The target is a polymerase nucleotidyl transferase domain-containing protein from Hyphomicrobiales.

Target sequence: MRRDELIEGILAEADAIRALGATALYIFGSRARDEARDDSDLDAYVDVAPERFGLVELVRLEDLLKSALQIEVQLSTRDALHPRLRARIEREAVRVL

Starting minibinder sequence: MTDDEVERVKKRLEKAIPIVENRELYLLRMKRSLEVLRADFGGDPERYAYYKRRFAKILRRFLERQRELGRPFSPRDRELIAEIRRLLQ

Folding the sequences together gives this model.
Amino acid sequence: MRRDELIEGILAEADAIRALGATALYIFGSRARDEARDDSDLDAYVDVAPERFGLVELVRLEDLLKSALQIEVQLSTRDALHPRLRARIEREAVRVL
Amino acid sequence: MTDDEVERVKKRLEKAIPIVENRELYLLRMKRSLEVLRADFGGDPERYAYYKRRFAKILRRFLERQRELGRPFSPRDRELIAEIRRLLQ
């Protein structure tokens, strides 16, 4: 799946994503660079509504994206990005919503 | 909340222990997970007790890791830990 198709698929779910408590969604890694193999995971992170977003919502959001895109999704919140990689990931990330 | 969702939440909490930077957020996420667990499994005493024991183990591992790192808890962190302990009783 090319990056533009990936972005369109995520945007089609924007209301459901926001309903789970995400306030922004970013993609990064090989799929964001349009360099992914067909079997590559989607790397993504979200900003969240702090009062109402927990790990149940994160797991459900991961499943929503996996179902909508039919690819494996590695989803984190911004604060859960690996500390040594966070600045690099934030610089390369593409905001989708 | 399904049994699969509980397991995936527990695994994420366990995986985060070695790299936690924002302890308040970690504790808040554990607390919220336990609140959802109570709402969804509180009517099933055996399963609820089983899951509470598993989360209690995760809390103990987190606390031990912070002690190993020499990171004293803030008043806010201590408040959240107390709330989590009450949810686990």
């Amino acid at each position: 799946m090319r990056r533009d198709e990936l972005i369109e698929g995520i945007l089609a779910e924007a209301d459901a994503i926001r309903a789970l408590g995400a306030t922004a969604l970013y993609i990064f890694g090989s799929r964001a660079r349009d360099e992914a193999r067909d079997d590559s995971d989607l790397d993504a992170y979200v900003d969240v509504a702090p009062e109402r977003f927990g790990l149940v919502e994160l797991v459900r959001l991961e499943d929503l994206l996996k179902s909508a895109l039919q690819i494996e999704v590695q989803l984190s919140t911004r604060d859960a990005l690996h500390p040594r990689l966070r600045a690099r990931i934030e610089r390369e990330a593409v905001r989708v919503l | 909340m399904t049994d699969d969702e509980v397991e995936r939440v527990k695994k994420r909490l366990e995986k985060a222990i070695p790299i936690v930077e924002n302890r308040e957020l970690y504790l808040l996420r554990m607390k919220r997970s336990l609140e959802v667990l109570r709402a969804d499994f509180g009517g099933d005493p055996e399963r609820y007790a089983y899951y509470k024991r598993r989360f209690a183990k995760i809390l103990r591992r987190f606390l031990e890791r912070q002690r190993e790192l020499g990171r004293p808890f803030s008043p806010r962190d201590r408040e959240l830990i107390a709330e989590i302990r009450r949810l686990l009783q």

All structures and effects on binding described here are computed predictions, not laboratory measurements.

## Trial 1: I84V

What happens when I84V shortens a side chain in the binder's fourth helix? The calculation is essentially indifferent, so the starting design remains the parent, the design on which the next mutations are made.

Neither isoleucine nor valine keeps a contact with the target here. Elsewhere, binder L25 gains target A80, while binder R12 leaves target L58 and binder R29 loses its salt bridge to target D79.

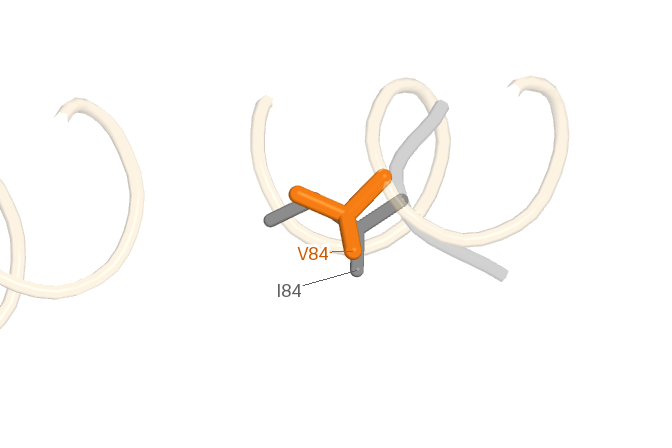
I84V, with the old side chain gray and the new one orange; target residues, blue in close-ups, are too distant to appear here. In every panel, a dashed line is a polar contact in that particular model; a bond that most other predictions lack is treated as absent in the text.

## Trial 2: V9L, I19L, E21V

How does the binder fare with V9L in helix 1 and the loop mutations I19L and E21V? The calculation disfavors the set, and the parent stays.

Binder L9 keeps valine's contacts with target L55 and V56 and adds V59. However, position 19 loses its faint touch on target P83, and V21, though still against P83, cannot form glutamate's salt bridge to target R86. The bridge from binder R29 to target D79 also goes. Lost charge pairing may outweigh the added packing.

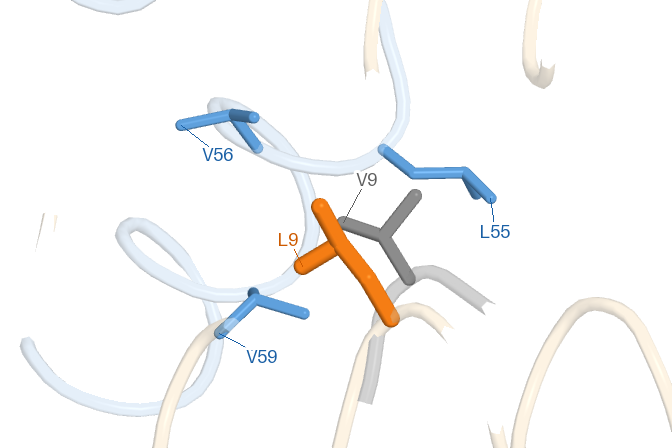
V9L beside target L55, V56 and V59.

## Trial 3: E5D, R8I, R29Q

What follows from combining E5D, R8I and R29Q? The variant is strongly disfavored and is dropped.

In the parent, binder E5 pairs with target R60, R8 with target E62 and D63, and R29 with target D79. The variant cannot be placed reliably, so its contacts are unknown. Removing both positive charges that face these acidic residues is a plausible cause, and the shorter aspartate may also reach R60 less easily.

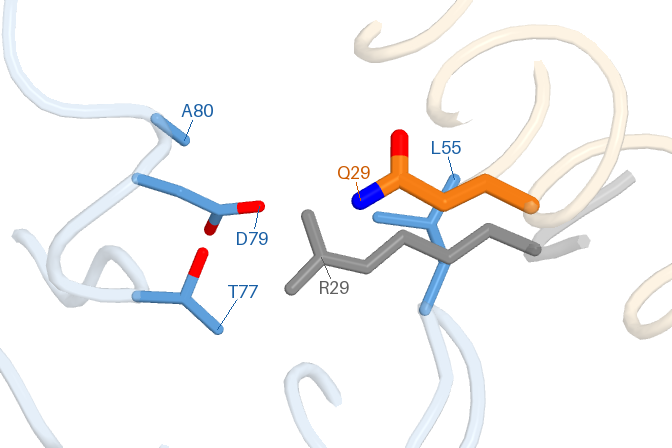
R29Q with target L55, T77, D79 and A80.

## Trial 4: E5N, R8T, R32E

Suppose E5N and R8T remove charges from helix 1 while R32E reverses one in helix 2: what results? This combination is disfavored, leaving the parent in place.

The binder adopts a different pose, in which none of the new residues holds a contact with the target. The salt bridges of binder E5 and R8 are gone, along with their packing against target V59 and the light brush of R32 against target E51, R52 and F53. Short neutral side chains may be unable to hold helix 1 in position.

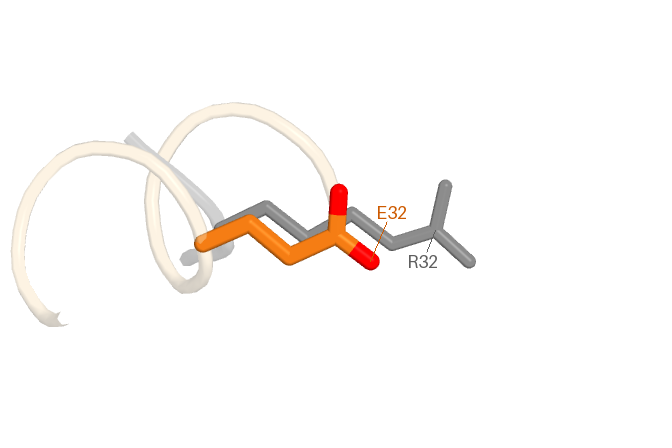
R32E, with the old binder laid onto the new pose and no target residue near enough to draw.

## Trial 5: E5Q, R8N, V9T

How are the neutral polar replacements E5Q, R8N and V9T received? The calculation disfavors them heavily, and none is kept.

No dependable pose emerges. Besides giving up the charges at binder positions 5 and 8, the variant puts a hydroxyl where V9 rests against target L55 and V56. Threonine resembles valine in shape, but those hydrocarbon side chains offer it no hydrogen bond. Either kind of change could contribute.

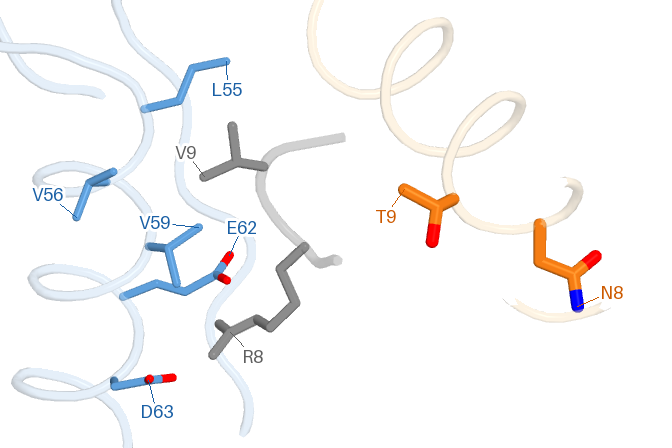
R8N and V9T, overlaid on the parent's pose near target L55, V56, V59, E62 and D63.

## Trial 6: V9Y, L13M, R32D

What do V9Y, L13M and R32D do together? They are disfavored by a wide margin, so the parent stands.

Binder V9 and L13 both lie against target L55 in the parent, whereas the variant's placement is uncertain. Tyrosine may be too bulky for that space, and aspartate at 32 could be repelled by target E51, but the trial cannot separate these possibilities.

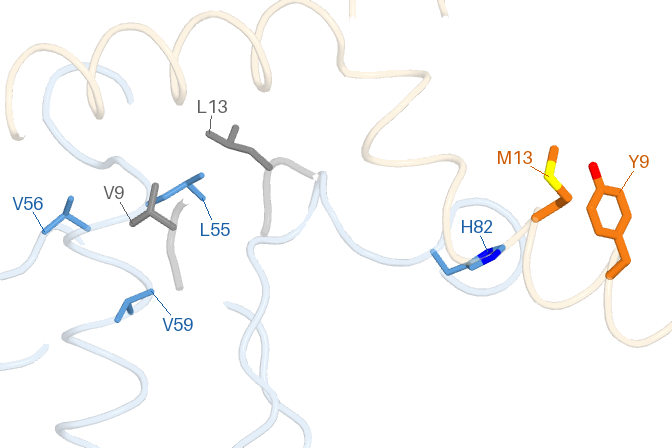
V9Y and L13M, superimposed on the parent's pose with target L55, V56, V59 and H82.

## Trial 7: L25T, R32F, S33R

What if helix 2 receives L25T, R32F and S33R? The result is strongly disfavored and is set aside.

In the parent, binder L25 leans on target D79, R32 grazes target residues 51 to 53, and S33 just reaches target L55. The variant has no trustworthy pose. A long, charged arginine beside L55 might disturb the nonpolar packing there, though the other mutations may matter too.

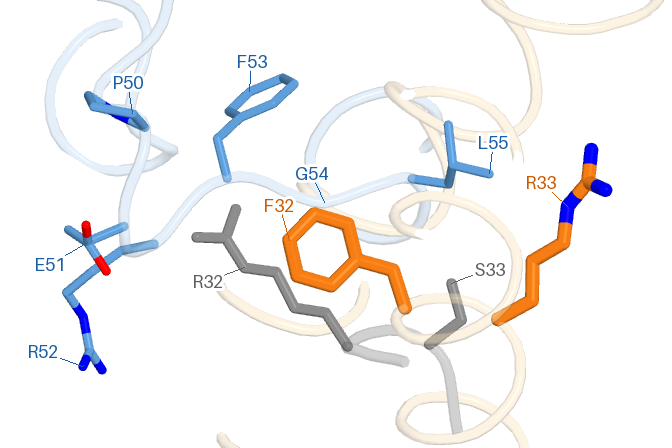
R32F and S33R, placed in the parent's pose beside target residues P50 through L55.

## Trial 8: V9A

What is the effect of V9A alone? The calculation sharply disfavors it, and valine stays.

The binder no longer settles convincingly on the target. Alanine lacks the methyl groups with which V9 meets target L55 and V56, so it probably leaves a gap. With only one mutation, the outcome can be assigned to position 9.

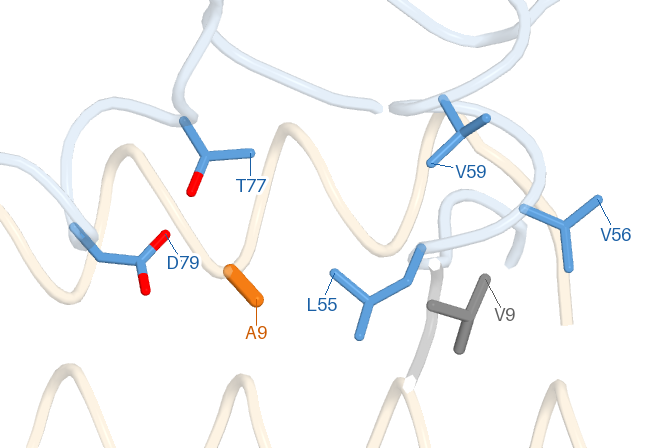
V9A, overlaid on the parent's pose with target L55, V56, V59, T77 and D79.

## Trial 9: V9M

What is the effect of V9M at the same site? The calculation favors it, and this variant becomes the parent.

Binder M9 retains target L55 and V56 and extends to V59. Its long, flexible side chain seems to fill this nonpolar patch better. Leucine reaches the same residues in trial 2, but that variant carries other mutations, so it cannot show whether leucine itself is inferior.

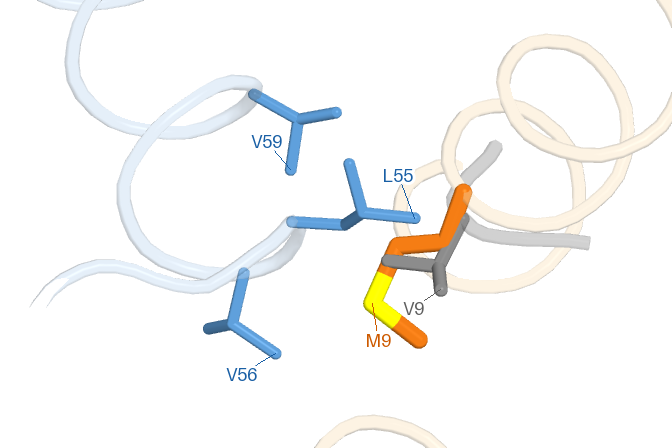
V9M against target L55, V56 and V59.

## Trial 10: R8Y

How does the new parent respond to R8Y? This mutation is heavily disfavored and is not retained.

In the parent, binder R8 lies along target V59, hydrogen bonds to its backbone and forms salt bridges with E62 and D63, despite the nearby positive charge of target K66. With tyrosine, no reliable complex is predicted. A ring can supply packing but no positive charge, which suggests that pairing with the acids matters.

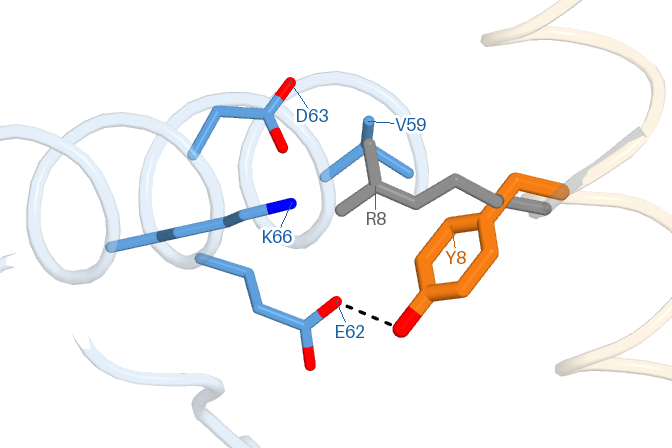
R8Y near target V59, E62, D63 and K66.

## Trial 11: M1D

What does M1D do at the binder's N-terminus? It is strongly disfavored, and the parent is unchanged.

Binder M1 rests on target V56, while the aspartate variant lacks a credible pose. A short, charged side chain is presumably a poor cover for this nonpolar spot.

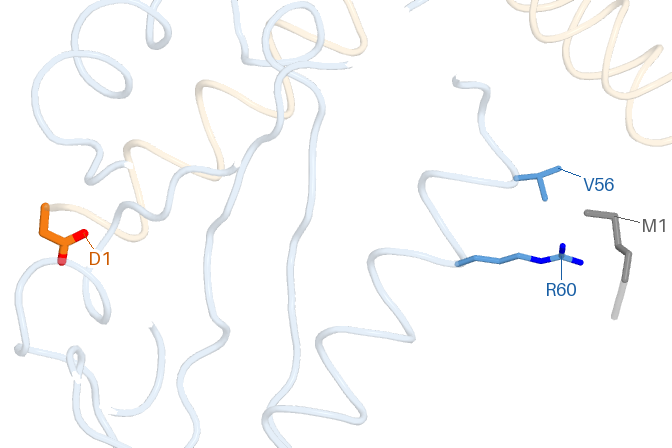
M1D, laid onto the parent's pose beside target V56 and R60.

## Trial 12: R8V, L13F, I19N

Where do R8V, L13F and I19N lead? The calculation disfavors them by a large margin, and all are discarded.

The variant's position on the target is unresolved. Valine cannot reproduce the salt bridges of binder R8, phenylalanine adds bulk where L13 meets target L55, and asparagine brings polarity where this parent's I19 sits against target H82 and P83. Given trial 10, losing R8 might be enough.

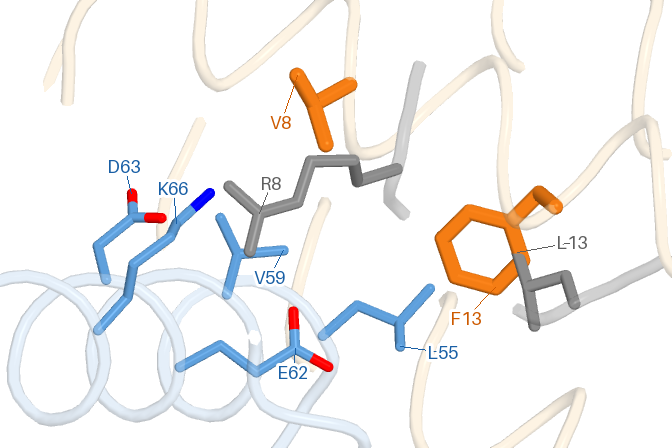
R8V and L13F with target L55, V59, E62, D63 and K66.

## Trial 13: M1Y, R8A, R32Q

How does a variant with M1Y, R8A and R32Q compare? It is greatly disfavored, so the parent carries on.

There is no secure pose to inspect. Both replaced arginines form salt bridges in this parent, R8 with target E62 and D63 and R32 with target E57. Losing them is a likely explanation, and the effect of tyrosine at position 1 remains unknown.

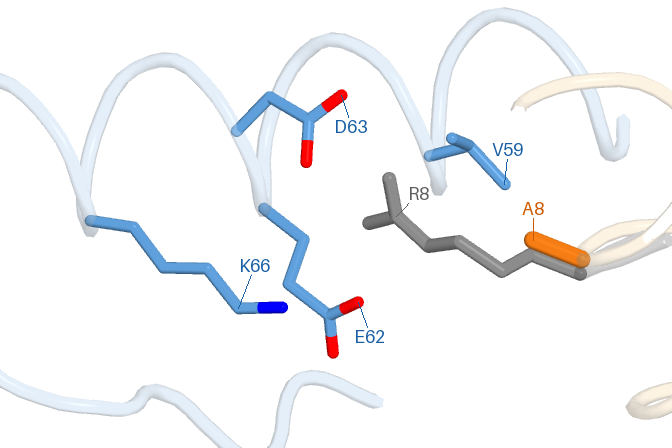
R8A facing target V59, E62, D63 and K66.

## Trial 14: R76E

What comes of R76E, a charge reversal in helix 4? The calculation strongly disfavors it, and arginine is kept.

Binder R76 has no lasting contact with the target, yet the variant cannot be docked with confidence. The contacts do not explain this result.

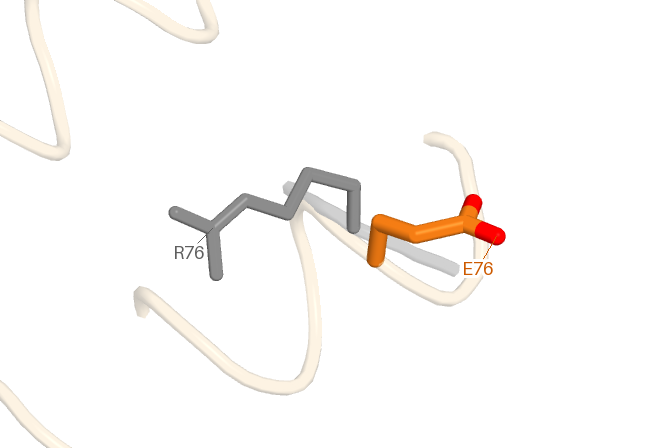
R76E, overlaid on the parent's pose with no target residue within drawing distance.

## Trial 15: M1L, E5Y, R12H

What happens with M1L, E5Y and R12H together? The calculation strongly favors the combination, which joins M9 in a new parent.

Binder L1 keeps target V56 and adds R60. Y5 only skims target V59, giving up glutamate's salt bridge to R60 but also removing a negative charge near target D63. H12 preserves arginine's packing against target L55 and L58, exchanges the E62 salt bridge for a hydrogen bond, and loses the hydrogen bond to the target's L75 backbone. Elsewhere, binder I19 gains target A80 and binder E21 leaves target P83.

Added packing and reduced repulsion may outweigh the lost bonds, but no single mutation can take the credit.

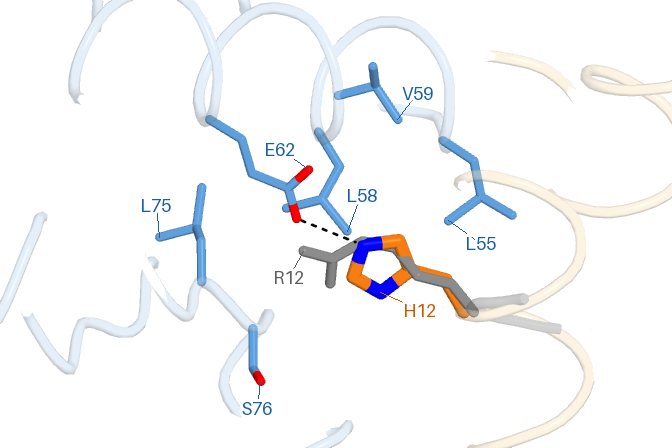
R12H among target L55, L58, V59, E62, L75 and S76.

## Trial 16: M9V, H12R, R32M

What if M9V and H12R restore starting residues alongside R32M? The set is disfavored, and the parent is retained.

Binder V9 touches target L55 and V56, as M9 does in this parent. R12 recovers its salt bridge to target E62 and its bond to the L75 backbone, but leaves L55. M32 trades the salt bridge with target E57 for packing against R52 and F53. Meanwhile, binder Y5 gains target V59, R60 and D63, R8 loses its bond to the V59 backbone, and I19 loses target A80. These mixed changes point to no single cause.

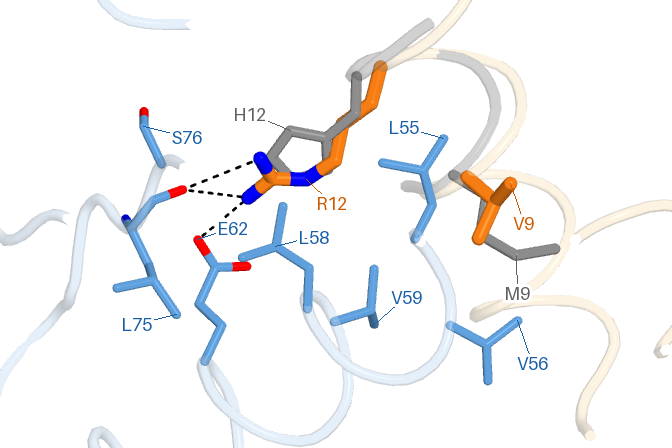
H12R and M9V with target L55, V56, L58, V59, E62, L75 and S76.

## What the predictions favor

The best design carries M1L, E5Y, V9M and R12H, and the calculation favors it strongly over the start.

Its sequence: LTDDYVERMKKHLEKAIPIVENRELYLLRMKRSLEVLRADFGGDPERYAYYKRRFAKILRRFLERQRELGRPFSPRDRELIAEIRRLLQ

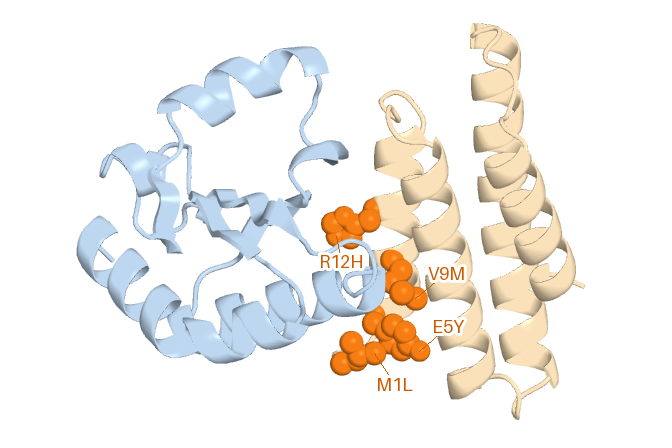
The whole final complex, with the target pale blue, the binder pale orange and the side chains that differ from the start as orange spheres.

The predictions favor nonpolar cover for target L55 and V56, supplied by binder L1, M9, L13 and V36. Position 9 gives the clearest evidence: methionine is preferred to valine, and alanine fares far worse than either.

Around that patch, they favor complementary charges, with the best support for arginine at binder position 8 facing target E62 and D63. Binder R29, R32 and E21 pair with target D79, E57 and R86 respectively, while I19 lies against target A80, H82 and P83, though none of these is tested alone. Histidine at 12, combining packing with a hydrogen bond to target E62, and tyrosine at 5 are favored as a group with L1.

The changes predicted to be worth avoiding are replacing R8, shrinking position 9, putting aspartate at position 1 and stripping several salt-bridging arginines at once. R76E belongs with them, a reminder that a residue outside the modelled interface is not always free to change.